# A nanobody against the DUF2285 domain-containing protein of Sandaracinobacter neustonicus

Target sequence: MVESSPVTLDEPPAAEAITAYDHAHLTLYLQLLDFAQCGGDWQQGVREIFEADPTIDPERSRHVYEAHLARARWISEKGYRGLVSGS

Starting nanobody, numbered sequentially along the chain: EVQLLESGGGLVQAGDSLRLSCAASGRTFSLVAMGWFRQAPGKEREFVAAINLIGGSTYYADSVKGRFTISRDNAKNTVYLQMNSLKPEDTAIYYCAAITLEGVFLNFGGPEPDYWGQGTQVTVSS

In silico complex, binder last:
Amino acid sequence: MVESSPVTLDEPPAAEAITAYDHAHLTLYLQLLDFAQCGGDWQQGVREIFEADPTIDPERSRHVYEAHLARARWISEKGYRGLVSGS
Amino acid sequence: EVQLLESGGGLVQAGDSLRLSCAASGRTFSLVAMGWFRQAPGKEREFVAAINLIGGSTYYADSVKGRFTISRDNAKNTVYLQMNSLKPEDTAIYYCAAITLEGVFLNFGGPEPDYWGQGTQVTVSS
């Protein structure tokens, strides 16, 4: 059986445009945005969203969580800026 | 699919206040921003206010700063526009607009909302 789970890096590629990595992780970004909005902590996010054990390598796990959440927020900010665009 | 329903418009006198509401329904999980635009007869539609549903940042057109306030409920499914010190120049059809994360992927950097409401009339008599 082949699972169609995209490869998850420690950080999303840093780019000023939407990348192929971002496209593959749209669902992950939506989950992270919703989870953070509801007040979830990074340890629970690692367990539930990344399906990993946050106690094995907590510094790396926290970084992975925070980097992906930051990317999701950056993308959402672009949508917001699109609304406020004067030109 | 997301549907937007505006309410709260009406006829008021200059100096009065009104509060518009925009209720979002459908696939609201993916909403990242909402805002208000307005269009007076014979004029182009213009931006009024926006709220970033991620983090709560707000932004206003210069013509309404200090008089209008955009806000949202806790679930981010409804946004409000509190309009104080209304002027005849504020007379317009007010439209709610929304952006989804999927829409950002399609239109990155563009000014076009993914969804619009049907509009609500605000008329301010002098």

All structures and binding effects described here are predicted by a model, and none is an experimental measurement.

## F105Y

The CDR3 substitution F105Y makes the nanobody much less likely to bind, by the model. In the starting design, our baseline, Phe105 nestles among the target's Ile18, Asp22, His23, Leu26, Tyr29 and Ile75. With tyrosine there, the model cannot place the nanobody reliably. The added hydroxyl lengthens the side chain and needs a polar partner, which this partly hydrophobic pocket may not accommodate.

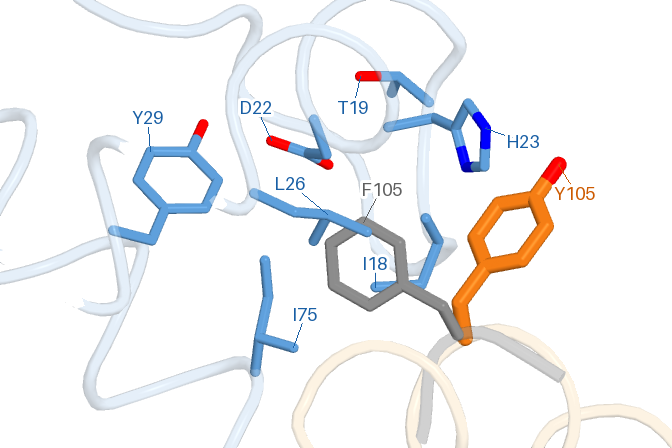
F105Y, with the old side chain in gray, the new one in orange and target residues, including Ile18, His23, Leu26 and Ile75, in blue. Each close-up shows one of several predicted models, with close polar atoms joined by dashes; the text goes by what most predictions agree on, which may be fewer bonds.

## F29N and V104Y

Combining F29N in CDR1 with V104Y in CDR3 gives a mutant far less likely to bind in the model. The binder's Phe29 normally rests against target Leu30 and Asp34, and its Val104 against target Ile75, but the mutant has no dependable docked position. One substitution removes hydrophobic surface and the other adds bulk, and either could be responsible.

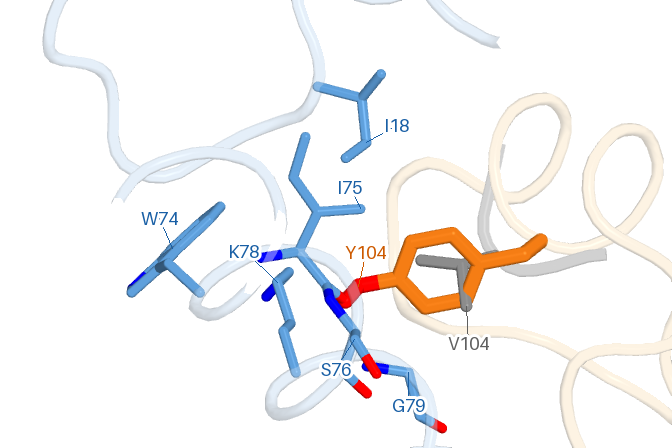
V104Y beside target Ile75, Lys78 and Gly79.

## I99S

With I99S, in CDR3, the predicted likelihood of binding drops sharply. The binder's Ile99 covers Gly79 and Leu83, a turn apart on a target helix, and the serine mutant yields no trustworthy complex. Glycine leaves a hollow on a helix face, and a small polar side chain probably cannot cover it or shield the neighboring leucine.

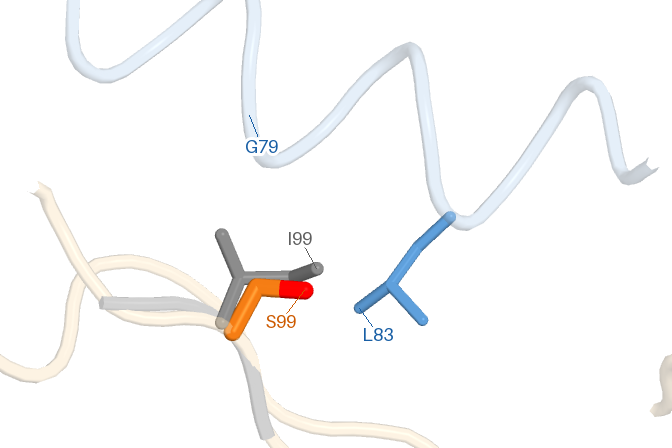
I99S with target Gly79 and Leu83.

## F29Y

F29Y leaves the nanobody much less likely to bind, according to the model. The baseline's CDR1 phenylalanine touches target Leu30 and Asp34, whereas the mutant cannot be docked with any certainty. Since the ring is retained, the hydroxyl may disturb either the local packing or the shape of CDR1.

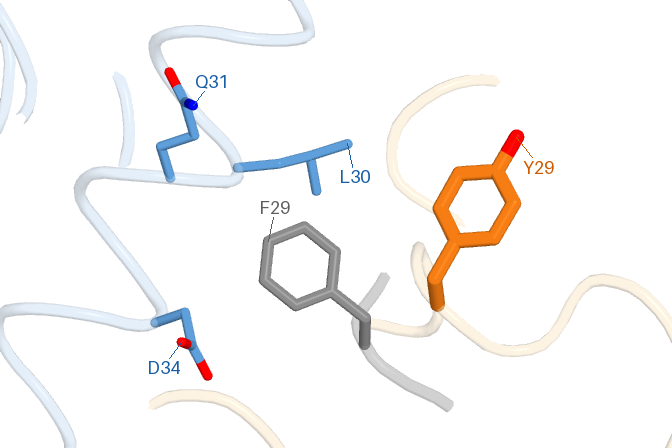
F29Y near target Leu30, Gln31 and Asp34.

## I54T

The model rates the CDR2 mutant I54T less likely to bind. The binder's Ile54 lies against target Leu33 and Ser76. Threonine stays with Ser76 and hydrogen-bonds to it, but lets go of Leu33, and the binder's Leu101 also loses touch with Ser76. An exposed hydrogen bond competes with water and apparently does not repay the lost hydrophobic contact. The baseline is still the starting design.

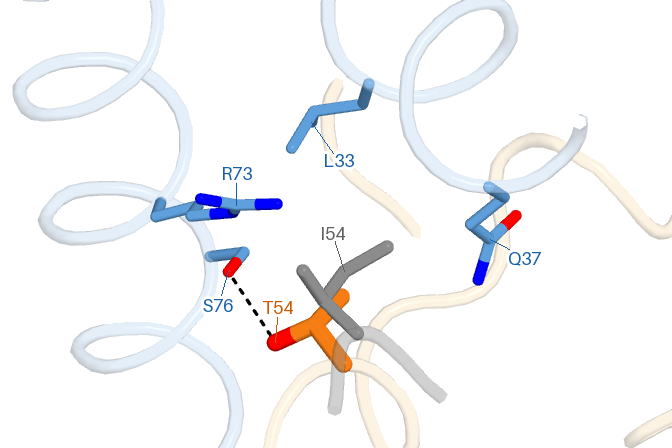
I54T with target Leu33, Gln37, Arg73 and Ser76.

## F105V

F105V is about as likely to bind as the baseline, by the model, and is not kept. Valine reaches only target Ile18 and His23, giving up Asp22, Leu26, Tyr29 and Ile75. Elsewhere, the binder's Leu101 picks up target Leu33 and its Glu102 picks up Leu26, while CDR2 loses contacts with target Tyr80, including backbone hydrogen bonds. The pocket seems to tolerate underfilling much better than it does tyrosine.

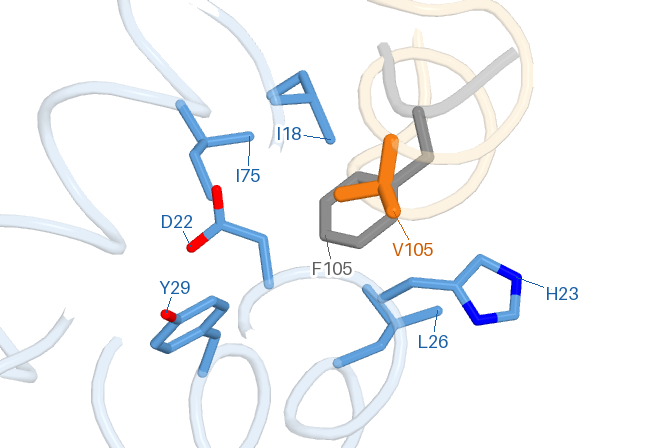
F105V among target Ile18, His23, Leu26 and Ile75.

## M34A and F108N

Together, M34A in CDR1 and F108N in CDR3 make the nanobody more likely to bind in the model, and this mutant becomes the baseline. Binder position 34 only grazes target Leu83, before and after. Phe108 had spread across target Ala17, Ile18, Trp74 and Lys78, whereas Asn108 hydrogen-bonds to the backbone of Ile18, in a loop.

The binder's Val104 gains target Lys78, while its Phe29 leaves Leu30, its Phe47 leaves Val84 and its Tyr59 drops a backbone hydrogen bond to Tyr80. An amide is a natural partner for exposed loop backbone, but the credit cannot be divided between the substitutions.

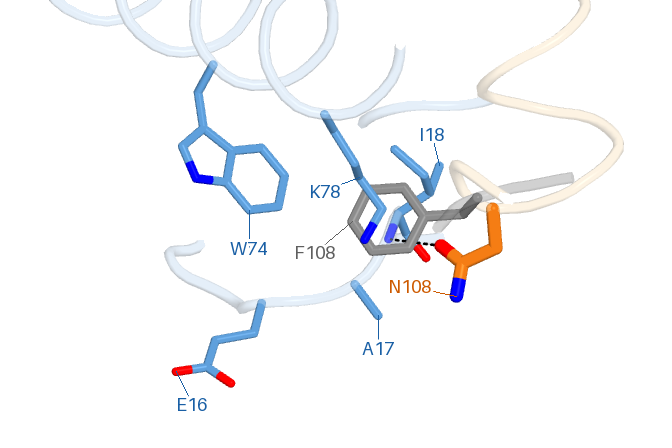
F108N beside target Ala17, Ile18, Trp74 and Lys78.

## P111G

P111G, in CDR3, leaves the modelled likelihood of binding essentially unchanged and is set aside. The binder's Pro111 only brushes target Gly82, Leu83 and Gly86. Glycine makes no lasting contact, and binder Val104 slips away from target Lys78. Neither the proline's rigidity nor its light contact appears to matter much.

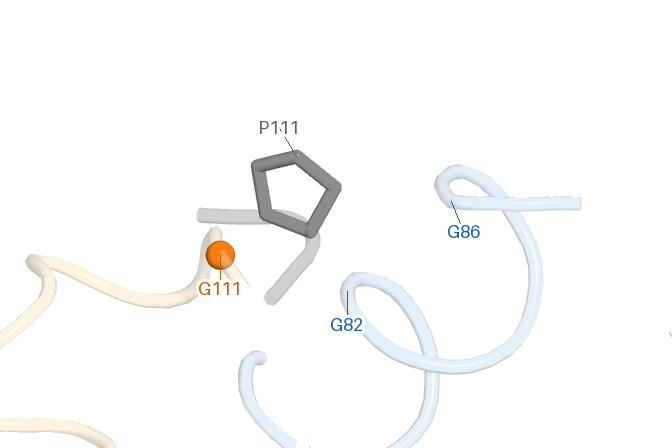
P111G near target Gly82 and Gly86.

## A33V

The CDR1 mutant A33V is more likely to bind, by the model, and takes over as the baseline. The binder's Ala33 touches target Tyr80, and valine extends that contact to Gly79. Binder Val104 also shifts from Lys78 to Gly79, while Ile99 gives up Gly79 and Ala50 gives up target Leu83. The extra methyl groups plausibly fill the hollow over the glycine more snugly.

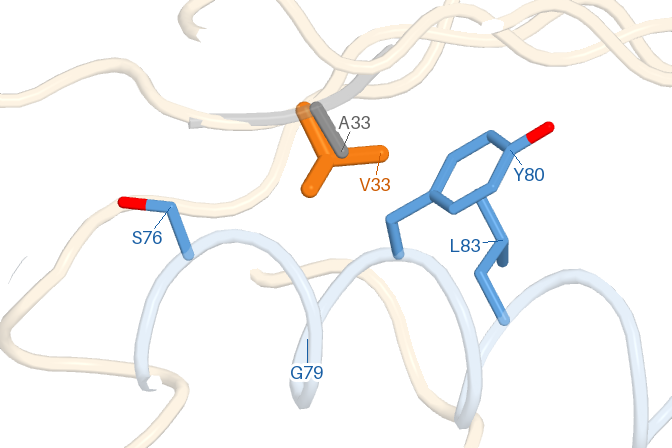
A33V with target Ser76, Gly79, Tyr80 and Leu83.

## Y59W

Introducing Y59W into CDR2 lowers the predicted likelihood of binding, so Tyr59 stays. Tryptophan keeps the tyrosine's contact with target Val84 and restores the backbone hydrogen bond to target Tyr80. These contacts do not explain the decline.

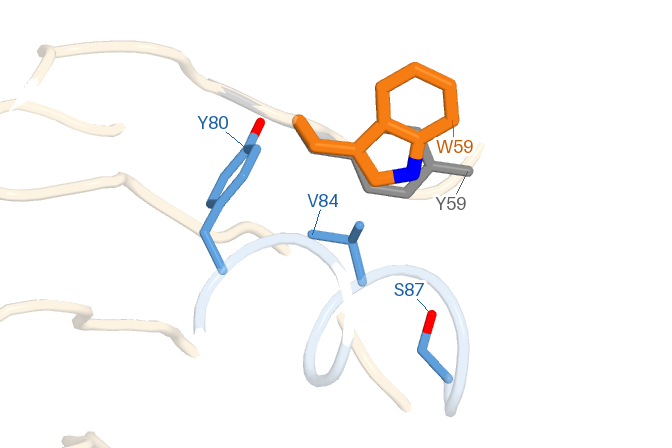
Y59W beside target Tyr80, Val84 and Ser87.

## F105L

With F105L the model finds the nanobody more likely to bind, and the substitution joins the baseline. Leucine keeps the phenylalanine's contacts with target Ile18, Asp22, His23, Leu26 and Ile75, loses Tyr29, and adds a backbone hydrogen bond to His23. The binder's Phe29 returns to target Leu30 and its Ala50 to Tyr80, and Asn108 again shows its bond to the Ile18 backbone.

Leucine probably fills the pocket better than valine while letting the loop settle more closely than an aromatic ring does.

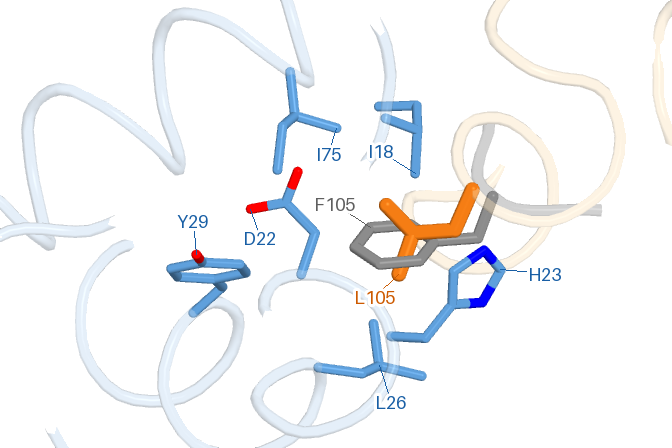
F105L among target Ile18, Asp22, His23, Leu26, Tyr29 and Ile75.

## L101N and N108T

The CDR3 pair L101N and N108T is far less likely to bind, by the model. In the baseline, Leu101 sits between target helices against Leu26, Tyr29, Leu30, Leu33 and Ile75, and Asn108 bonds to the Ile18 backbone. No credible binding mode emerges for the mutant. Putting an amide into that hydrophobic cluster is the obvious suspect, although the shorter threonine could contribute.

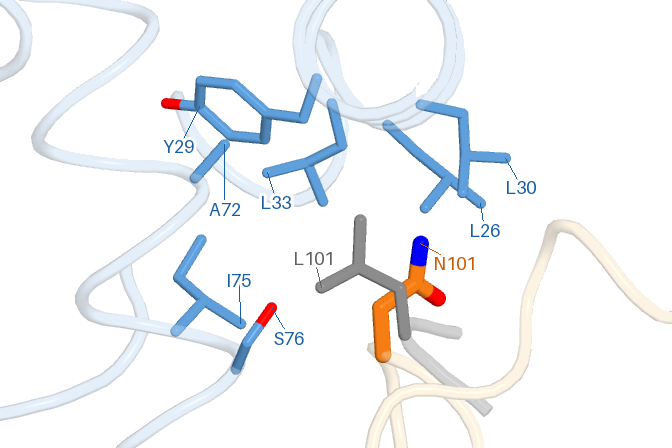
L101N, laid onto the earlier design's pose, with target Leu26, Tyr29, Leu30, Leu33 and Ile75.

## E102R

E102R makes binding neither more nor less likely in the model, and the baseline keeps its glutamate. Both side chains at this CDR3 position lean on target Leu26. Indifference to a charge reversal suggests that the contact uses the aliphatic stem, with the charged tip in solvent.

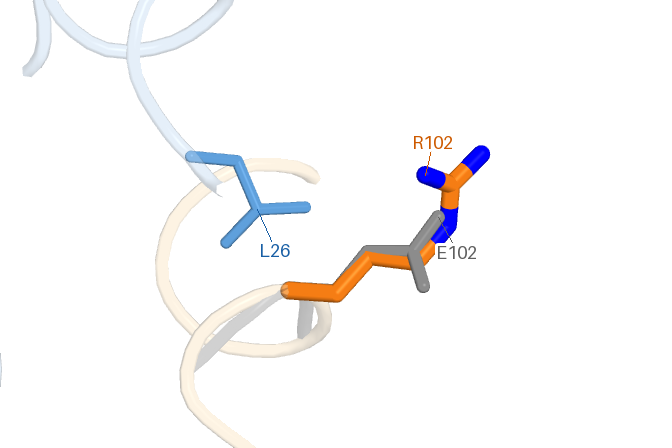
E102R next to target Leu26.

## A50Y

For A50Y, in CDR2, binding becomes much less likely by the model's estimate, and the mutant is dropped. The binder's Ala50 lies directly against target Tyr80, and with tyrosine in its place the model finds no convincing complex. There is presumably no room for another ring where the target's own ring has to fit.

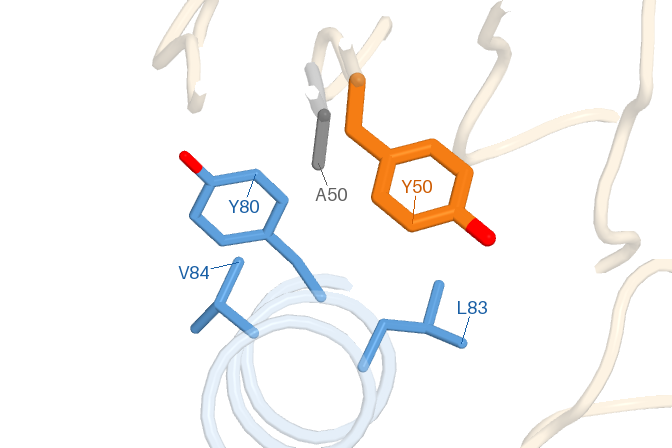
A50Y with target Tyr80, Leu83 and Val84.

## A34P and I51Q

A mutant carrying A34P in CDR1 and I51Q in CDR2 is predicted to be far less likely to bind and is not kept. Pro34 loses the alanine's faint contact with target Leu83, and Gln51, like isoleucine, only skims target Tyr80. Binder Ile54 gains target Arg73, but Val33 loses Gly79, Ala50 loses Tyr80 and Asn108 loses its bond to Ile18.

Both positions usually face into a nanobody's core, so either substitution could distort the scaffold beneath the contacting residues.

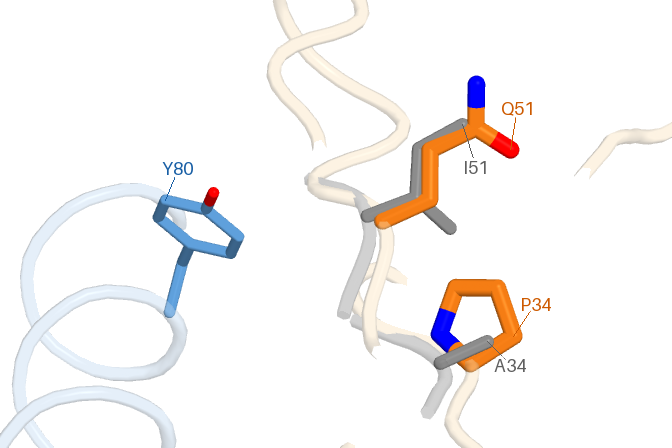
I51Q and A34P with target Tyr80.

## Y59F and N108L

Pairing Y59F in CDR2 with N108L in CDR3 makes binding much less likely, by the model, and the baseline stands. Phe59 retains target Val84 and gains a backbone hydrogen bond to Tyr80. Leu108 cannot make the asparagine's side-chain hydrogen bond and loses steady contact with the target, while binder Leu101 loses target Leu33. The visible damage is in CDR3, but the missing hydroxyl at position 59 may also count.

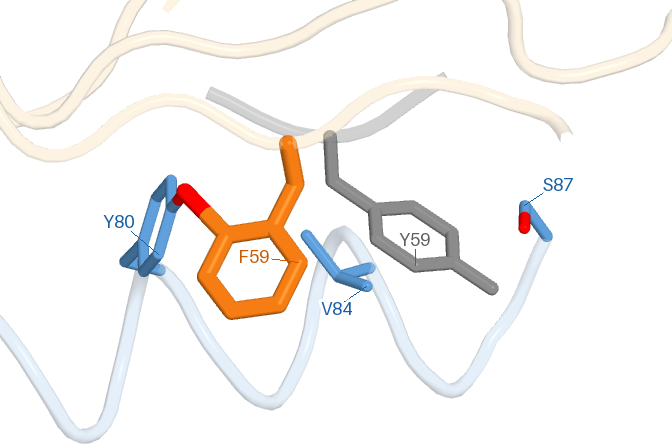
Y59F beside target Tyr80, Val84 and Ser87.

## Y59V

On its own, Y59V is much less likely to bind in the model and is not carried forward. Valine keeps target Val84 and adds both side-chain contact and a backbone hydrogen bond with target Tyr80. Again the contacts do not account for the result. Every replacement of binder Tyr59 gains that bond in a mutant that fares worse, so the bond is a poor guide.

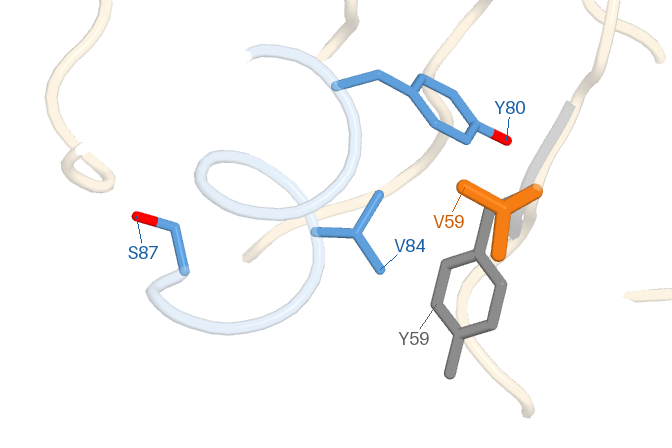
Y59V beside target Tyr80, Val84 and Ser87.

## The resulting design

The best design carries A33V, M34A, F105L and F108N. By the model it is much more likely to bind than the starting nanobody, and its interface is predicted with confidence.

Final sequence: EVQLLESGGGLVQAGDSLRLSCAASGRTFSLVVAGWFRQAPGKEREFVAAINLIGGSTYYADSVKGRFTISRDNAKNTVYLQMNSLKPEDTAIYYCAAITLEGVLLNNGGPEPDYWGQGTQVTVSS

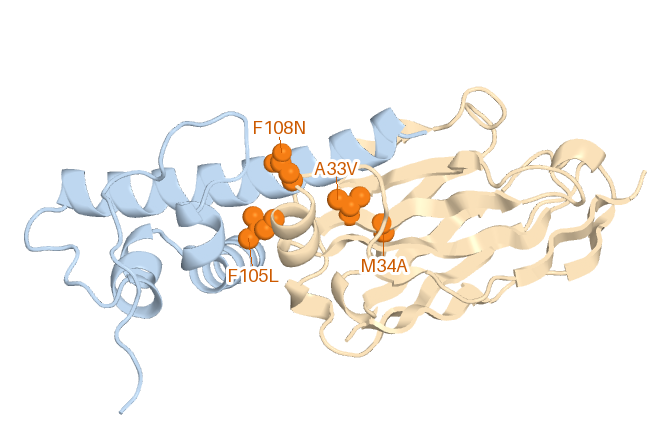
The final complex, with the target in pale blue, the binder in pale orange and the side chains that differ from the start as orange spheres.

## What this target wants

The predictions favor closely fitted aliphatic side chains across the target's helices. Binder Leu101 occupies the cluster around target Leu26, Leu30, Leu33 and Ile75, and leucine is the best residue tried at 105, in the pocket by target Ile18 and His23. Binder Ile54 covers target Leu33, Val33 sits over target Gly79, and Ile99 meets target Leu83. Around target Tyr80, the model prefers a small Ala50 on the binder and keeps hydrogen bonds from Thr58 to Tyr80 and from Asn52 to Glu77.

Phe29 and Tyr59 are the binder's favored aromatics. Asn108 appears to suit the target's Ile18 backbone, though it was only introduced alongside Ala34. Binder positions 102 and 111 look permissive.

The predictions argue against tyrosine at binder positions 29, 50 and 105, against small polar residues at 54 and 99, and, less certainly, against asparagine at 101 and changes that disturb the core at 34 and 51. A new hydrogen bond alone is no reason to expect tighter binding, especially when it costs hydrophobic contact.